Target, a transthyretin-like family protein from Pristionchus: MSALVSLLLLGTLLSATSGKQIRVEVRGNAACSLENKAGTWAMLELYLDKTQRGIVYFDGQYGAIELGGDFDIEEGKNVTPRVKVTHNCFSSKHEASFIITLDPTQETKEIKLPSLLDLKDLTHFSFTRV

Starting antibody Fv, numbered sequentially along each chain: VH: EVQLVESGGSVVQPGRALRLSCAASGIGSSSPLMYWVRQAPGKGLEWLGVIIGTGGTTYYADSVKGRFTISRDNSKNTLYLQMNSLRIEDTAVYYCAKPGLGRAAYGNGMDVWGQGTTVTVSS VL: QSVLTQPRSVSGSPGQSVTISCTGTSSNIGNYNAVSWYQQHPGKAPKFMIYDVSKRPSGVPDRFSGSKSGNTASLIISGLQAEDEADYYCSSYTDNKHIVFGGGTQLTVL

Predicted structure:
Amino acid sequence: MSALVSLLLLGTLLSATSGKQIRVEVRGNAACSLENKAGTWAMLELYLDKTQRGIVYFDGQYGAIELGGDFDIEEGKNVTPRVKVTHNCFSSKHEASFIITLDPTQETKEIKLPSLLDLKDLTHFSFTRV
Amino acid sequence: EVQLVESGGSVVQPGRALRLSCAASGIGSSSPLMYWVRQAPGKGLEWLGVIIGTGGTTYYADSVKGRFTISRDNSKNTLYLQMNSLRIEDTAVYYCAKPGLGRAAYGNGMDVWGQGTTVTVSS
Amino acid sequence: QSVLTQPRSVSGSPGQSVTISCTGTSSNIGNYNAVSWYQQHPGKAPKFMIYDVSKRPSGVPDRFSGSKSGNTASLIISGLQAEDEADYYCSSYTDNKHIVFGGGTQLTVL
């Protein structure tokens, strides 16, 4: 299973365009390496600043993460993309949450996830506990 | 294979309370996202709210915020809607719904629906 | 008043194509790729037809398609059949994890 991280740079060169389009793509693969995954789940939320722009979830079965798209923003404004991950892969009775924060941008930014995002083993992440 | 079954709908007077249940069964019946939606007679669909995760983070439509409470009992795989201070305009068929199973689905879609339970508020 | 605006009714003949529009704002359809479409026959629960603007759930025929441009989403039904006669609702994610529906469109197959 390979993670795909796709980055498309979108800009406007046309005088008729009043704002800017940016492209944010989060791609990868989610996994939960518990022996029994029944009753486990994970939810990934894309935020541009405080506004949620997308969501993907997994329900006992895990696989490709495809999150993002093209977004209109005001010219000259930077946005800070964030991915909030919520899951119970440590234990079906306990939720855990963390946030992956990207640098502010007016441009398309690549989110670097591990090729396999194993929710049981997060030692390869830099994240903010929530 | 996933089934949602609502129950608890009845005829009640304005100002009363009523609790609806939504029992989930089948493979993939657990979900971090569960929704309530209603439909008044001859009218369109109205989203009421969502419960997220096993700890019960909730969001509500403005029309019911403060009067309705969504909760869940994960051990019974059951979703609840507590409706207080019922009004005549709360008369509707009430549905529970969830996103699809077994895929990396975007969580804003309501793939699985129950058949609904009817609440009538009249004096 | 519905946040998303749909025509009250549309009609078509068998074999033709029809388009149902769904107009919102930048706070919903414009800024989110999270438009869904639901089909509802009388007395039945809604059926999931389109998600994420243009994707079809398993079992939905490819004659149902979706798109959006700016603040307007469209459901396109080609090869219209009698069983397509139903009410159709769009929905979108909006700010604060809310979902909003359109007012519904009655499709008549003549």

Every structure and outcome here comes from computed predictions of the complex, not from measurement.

Problem 1. True or false: with light N31V, the binder is predicted to hold the target less well than the starting design, our first baseline.

Solution. False; it is predicted to bind about as well. In CDR-L1, light N31 rests against target R53, whereas valine only grazes it. Light Y93 also loses its packing against target Q52. Neither contact seems to contribute much in this design. The baseline keeps its asparagine.

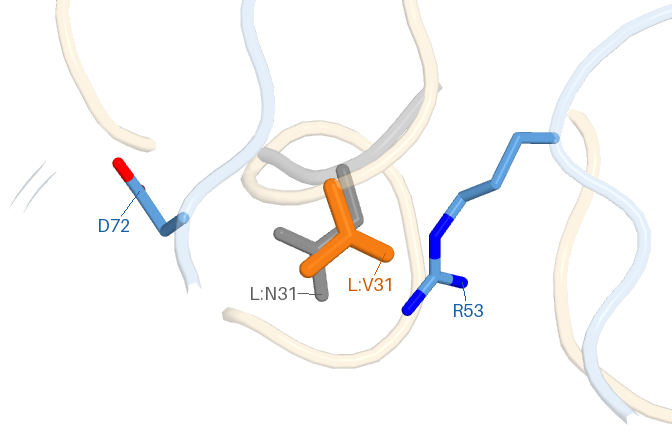
Light N31V beside target R53 and D72, with the old side chain in gray, the new one in orange and target residues in blue. Throughout, dashed lines are the polar contacts of just the one model drawn; only those that persist from model to model count as bonds in the text.

Problem 2. What consequence does heavy A105R/Y106S have for binding?

Solution. Essentially none; predicted binding is about unchanged. Both CDR-H3 residues lie at the margin of the interface, with heavy A105 brushing target V56 and heavy Y106 brushing target I55 and V56. The new arginine skims target I55, V56 and Y57, and the serine stays just within reach of target I55. No firm contact is made or broken, which probably explains why such different side chains are tolerated. Neither substitution is kept.

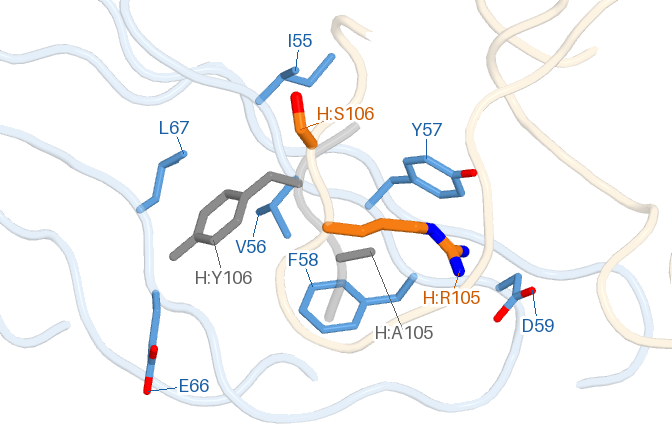
Heavy A105R/Y106S with nearby target residues, including I55, V56 and Y57.

Problem 3. Can you tell how binding shifts, if at all, with heavy P32V/G55D?

Solution. It shifts downward in the prediction. In the baseline, heavy P32 of CDR-H1 sits against the aromatic residues W41 and Y57 of the target, and the backbone of heavy G55 in CDR-H2 hydrogen-bonds to target E95. The variant cannot be placed reliably on the target, so its contacts are unknown. Valine may fit the aromatic surface less well than the proline ring, and aspartate may be repelled by the like charge of target E95, but this round cannot separate the two effects. The baseline stands.

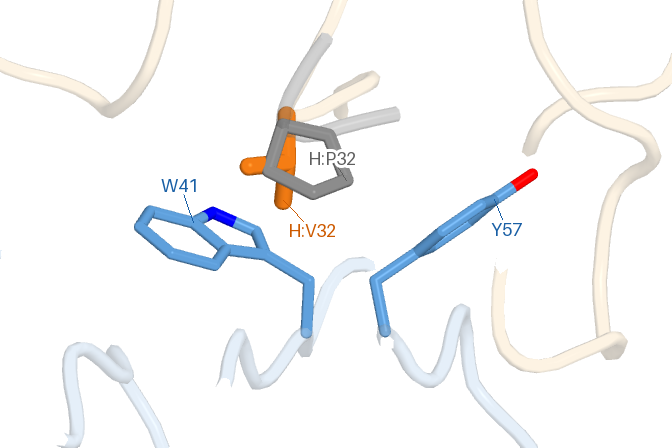
Heavy P32V, with the variant overlaid on the baseline pose, near target W41 and Y57.

Problem 4. What's heavy S30T/N108Y likely to do to binding?

Solution. Likely enhance it, according to the prediction. Heavy N108 in CDR-H3 hardly reaches target I55. Tyrosine lies against target G54 and I55 and hydrogen-bonds to target Q52 and the backbone of target G54. The chemistry suits the site, since a glycine leaves room on a strand for a flat ring, and tyrosine can serve polar partners too. In CDR-H1, heavy S30 only skirts target G39 and D59, while threonine, with its extra methyl group, settles against that loop glycine.

The light chain adjusts as well. Light Y32 gains packing with target T51, and light N33 gains a hydrogen bond to the backbone of target D70. In exchange, light N31 stops packing against target R53, and hydrogen bonds are lost from light Y32 to the target Q52 backbone and from light K97 to target Y47. The tyrosine makes the richer new contacts, but the gain belongs to the pair, and both substitutions enter the baseline.

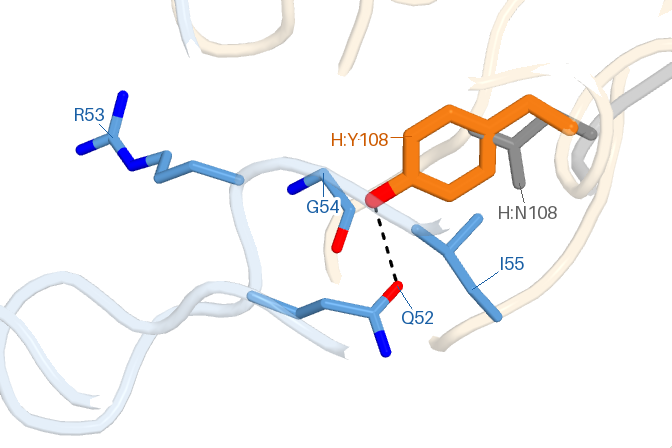
Heavy N108Y alongside target Q52, R53, G54 and I55.

Problem 5. Does heavy T54S help or hurt?

Solution. It hurts predicted binding. Heavy T54 in CDR-H2 nestles against target W41 and E95 and hydrogen-bonds to the glutamate through both backbone and side chain. The serine variant has no dependable modelled position. Serine keeps the hydroxyl but lacks the methyl group, which suggests that the methyl matters, either for packing or for holding the hydroxyl in place. Threonine stays.

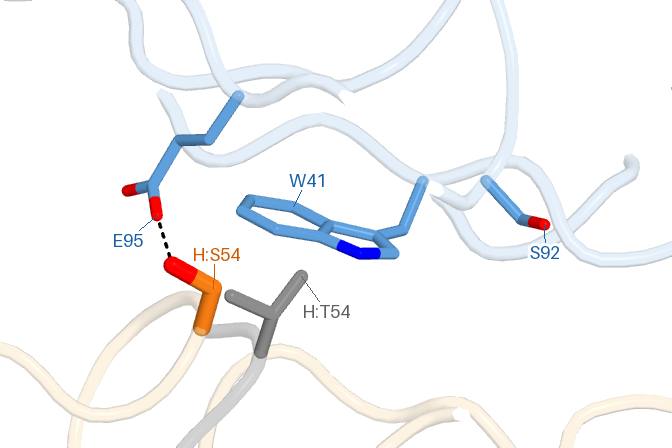
Heavy T54S near target W41, S92 and E95.

Problem 6. True or false: with heavy P32F/T54R, the binder is no longer expected to bind as well as the baseline.

Solution. True; it is expected to bind less well. Heavy P32 now fits against target W41, M43 and Y57, while heavy T54 spans target W41 and E95. Phenylalanine might seem a match for aromatic neighbours, and arginine for a glutamate, yet no convincing arrangement of the complex emerges. Both are much larger than the residues they replace, so crowding by either is a plausible cause. The pair is dropped.

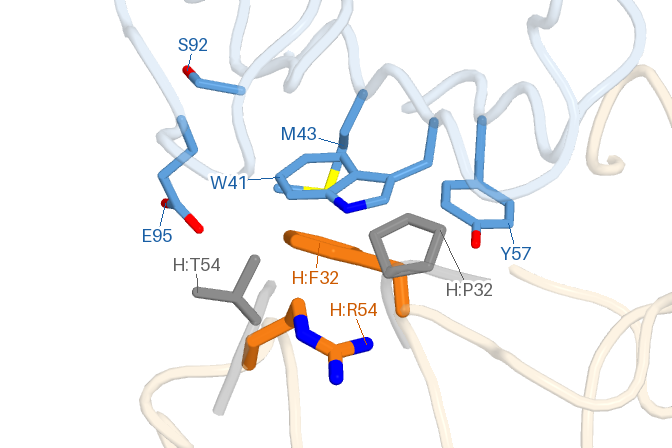
Heavy P32F/T54R among target W41, M43, Y57, S92 and E95.

Problem 7. What consequence does heavy G107F have for binding to the target?

Solution. Modelled binding becomes much weaker. Heavy G107 in CDR-H3 makes only glancing contact with target I55, and the variant's placement is uncertain, so contacts alone do not explain a loss this large. Glycine allows close approaches and backbone angles that other residues resist, and the loop may need that freedom here. The baseline retains it.

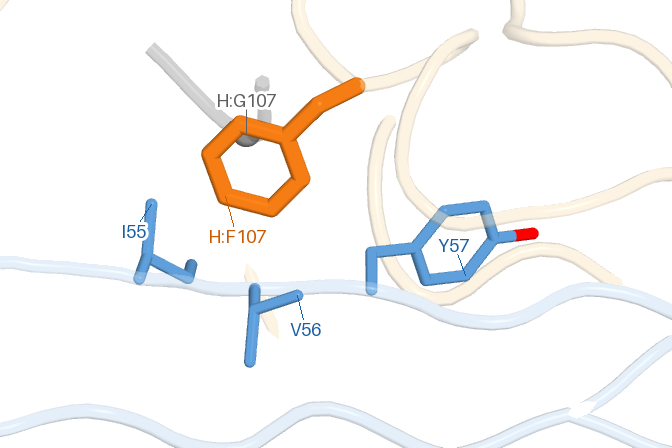
Heavy G107F next to target I55, V56 and Y57.

Problem 8. How does binding shift, if at all, with the heavy G102L/R103S variant?

Solution. Predicted binding shifts sharply downward. Heavy G102 in CDR-H3 forms a backbone-to-backbone hydrogen bond with target Y57, and heavy R103 lightly touches target V56 and Y57. The variant yields no trustworthy pose for comparison. A leucine side chain could keep the two backbones from pairing, although losing the arginine may also count. Neither substitution goes forward.

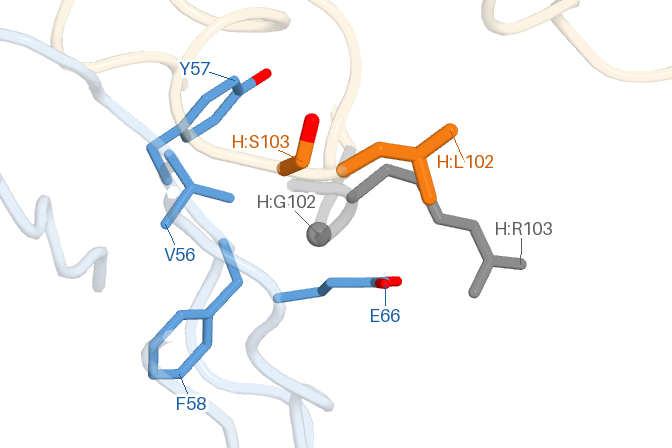
Heavy G102L/R103S, superimposed on the baseline pose, with target V56, Y57, F58 and E66.

Problem 9. What's heavy Y108L likely to do to binding?

Solution. Likely diminish it, and by a large predicted margin. Leucine is hydrophobic, but it has neither the flat ring that covers target G54 and I55 nor a polar group to replace tyrosine's hydrogen bonds with target Q52 and G54. Where this variant would sit is unresolved. Because only one residue changes, the round supports an important role for the tyrosine, which remains in the baseline.

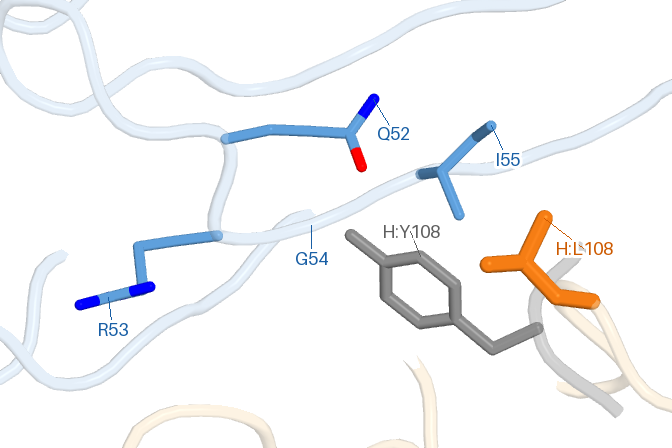
Heavy Y108L beside target Q52, R53, G54 and I55.

Problem 10. Does heavy G107Y/light N31R help or hurt?

Solution. It hurts, as computed. In the baseline, heavy G107 grazes target I55 and the backbone of light N31 hydrogen-bonds to target R53. The new complex is too uncertain for its contacts to be read. A ring at heavy 107 may disturb the loop, as suspected for phenylalanine, and arginine at light 31 would bring positive charge close to target R53. Either could be responsible, and both are set aside.

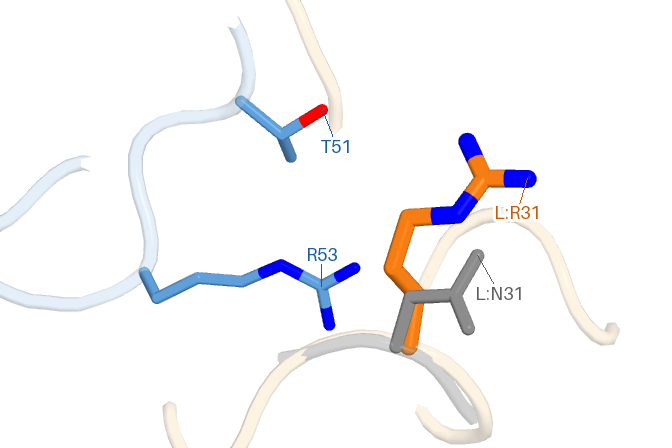
Light N31R, with the variant laid over the baseline pose, near target T51 and R53.

Problem 11. True or false: with heavy G107T/Y108V, predicted binding falls short of the baseline.

Solution. True; the binder is predicted to bind less well. Threonine at heavy 107 only brushes target I55, as glycine does. Valine at heavy 108 still leans on target I55 but gives up the packing against target G54 and the hydrogen bonds to target Q52 and G54. The binder also moves on the target: heavy T30 leaves target G39, and target Y57 loses both its packing with heavy S31 and its hydrogen bond with the heavy P99 backbone. This part of CDR-H3 thus appears to help position the other contacts. The baseline is unchanged.

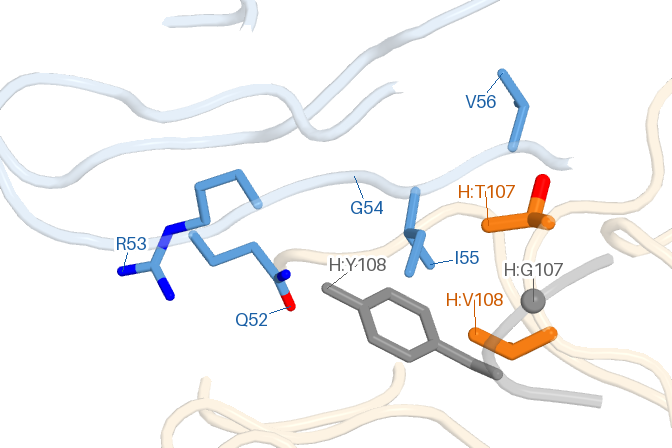
Heavy G107T/Y108V along the target stretch from Q52 to V56.

Problem 12. What consequence does light N31F have for binding?

Solution. Little or none; computed binding stays about level. Phenylalanine preserves the backbone hydrogen bond to target R53 and adds packing against target T51 and R53, while light K97 picks up a salt bridge with target E45. Meanwhile, heavy S31 no longer packs against target Y57, nor heavy L101 against target D59. The gains and losses may simply cancel. The substitution is not adopted.

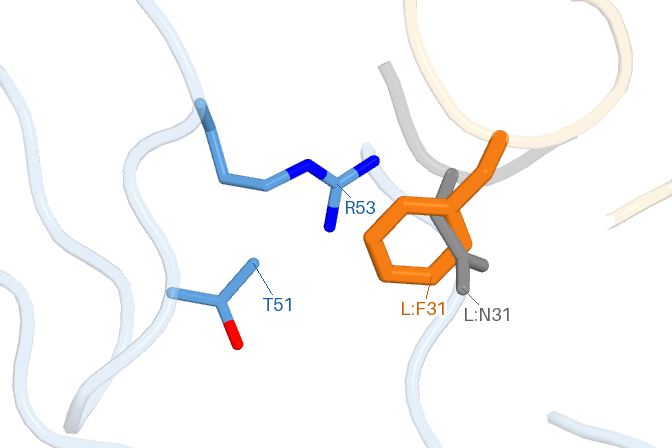
Light N31F next to target T51 and R53.

Problem 13. Could you say which way binding shifts, if at all, with heavy L101R?

Solution. It shifts upward in the prediction. Heavy L101 in CDR-H3 lies against target D59, offering a nonpolar side chain to a charged one. Arginine maintains that packing and adds a salt bridge to the aspartate. Matching the charge without giving up the contact is the likely source of the gain. Heavy L101R joins the baseline.

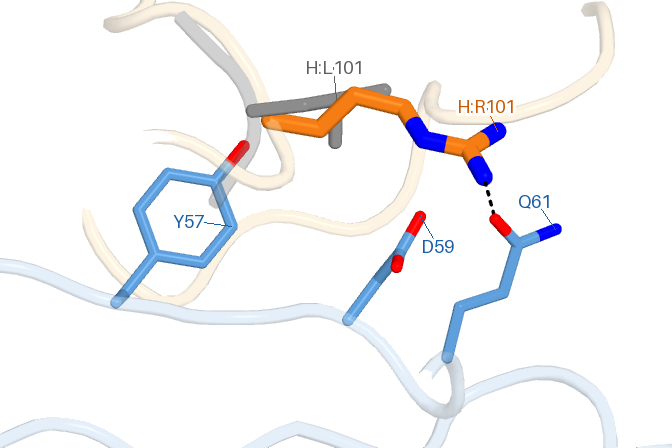
Heavy L101R with target Y57, D59 and Q61.

Problem 14. What's light K97Y likely to do to binding?

Solution. It is predicted to enhance it. Although light K97 in CDR-L3 forms a salt bridge with target E45 in the starting design, it has no consistent partner in the current baseline. Tyrosine hydrogen-bonds to target E45 and packs against target E45 and Q52. A rigid ring with a polar tip probably occupies this spot more steadily than a flexible lysine, even without the complementary charge. Light K97Y is carried forward.

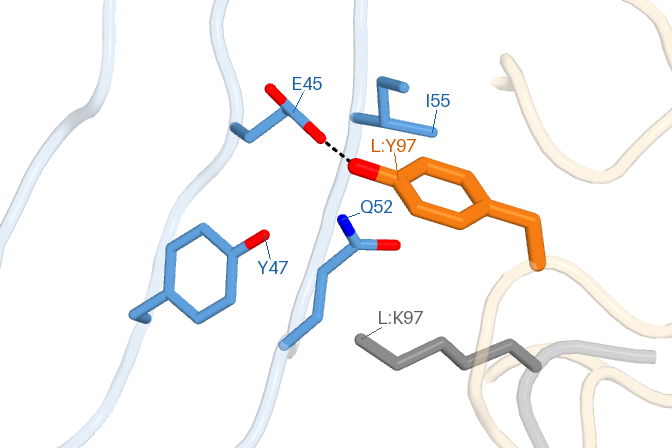
Light K97Y among target E45, Y47, Q52 and I55.

Problem 15. Does heavy P32N help or hurt?

Solution. It hurts predicted binding badly. Proline contacts target W41, M43 and Y57, whereas asparagine keeps only the tryptophan. The binder changes position, and packing is lost between heavy T30 and target G39, heavy S31 and target Y57, and heavy L33 and target I55. Light Y93 comes to rest against target Q52, evidently too little to compensate. A polar, more flexible residue seems to suit this hydrophobic patch poorly, and proline may also brace CDR-H1 for its neighbours. Proline stays.

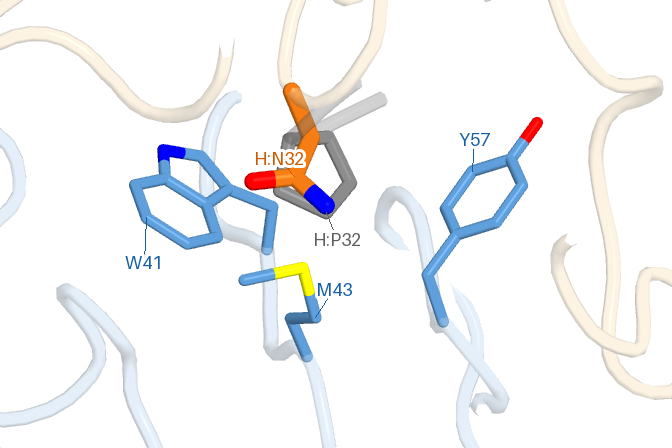
Heavy P32N near target W41, M43 and Y57.

The best design overall is the baseline reached in round 14, carrying heavy S30T/L101R/N108Y and light K97Y. It is predicted to bind far better than the starting design, though confidence in its modelled interface is only moderate.

Final sequence: VH: EVQLVESGGSVVQPGRALRLSCAASGIGSTSPLMYWVRQAPGKGLEWLGVIIGTGGTTYYADSVKGRFTISRDNSKNTLYLQMNSLRIEDTAVYYCAKPGRGRAAYGYGMDVWGQGTTVTVSS VL: QSVLTQPRSVSGSPGQSVTISCTGTSSNIGNYNAVSWYQQHPGKAPKFMIYDVSKRPSGVPDRFSGSKSGNTASLIISGLQAEDEADYYCSSYTDNYHIVFGGGTQLTVL

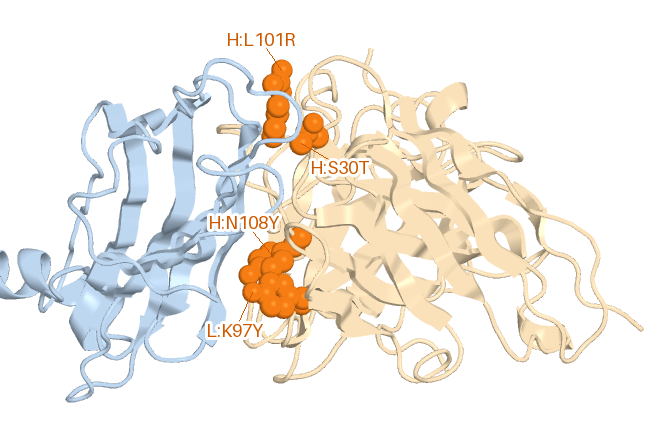
The whole final complex, with the target in pale blue, the binder in pale orange and the side chains of heavy S30T/L101R/N108Y and light K97Y as orange spheres.

Against this target, the predictions favor a binder whose CDR-H3 follows the strand from target Q52 to D59. They prefer tyrosine at heavy 108, to cover target G54 and I55 and supply hydrogen bonds, and arginine at heavy 101, to pair with target D59. Between them, heavy G102 and G107 bond backbone to backbone with target Y57 and I55, respectively, and appear best left as glycines. Heavy R103 makes a similar link to target A64.

Around that core, the favored residues are compact: proline at heavy 32 on the hydrophobic patch of target W41, M43 and Y57, and threonine at heavy 54 for target E95. Threonine at heavy 30 meets target G39, though its own contribution is untested. On the light chain, tyrosine at 97 suits target E45 and Q52.

The predictions argue against bulk at the two glycines, aliphatic replacements for heavy Y108, and replacing heavy P32 or T54, with the caution that some of this evidence comes from paired substitutions. Valine or phenylalanine at light 31, like the pair tried at heavy 105 and 106, is expected to make little difference.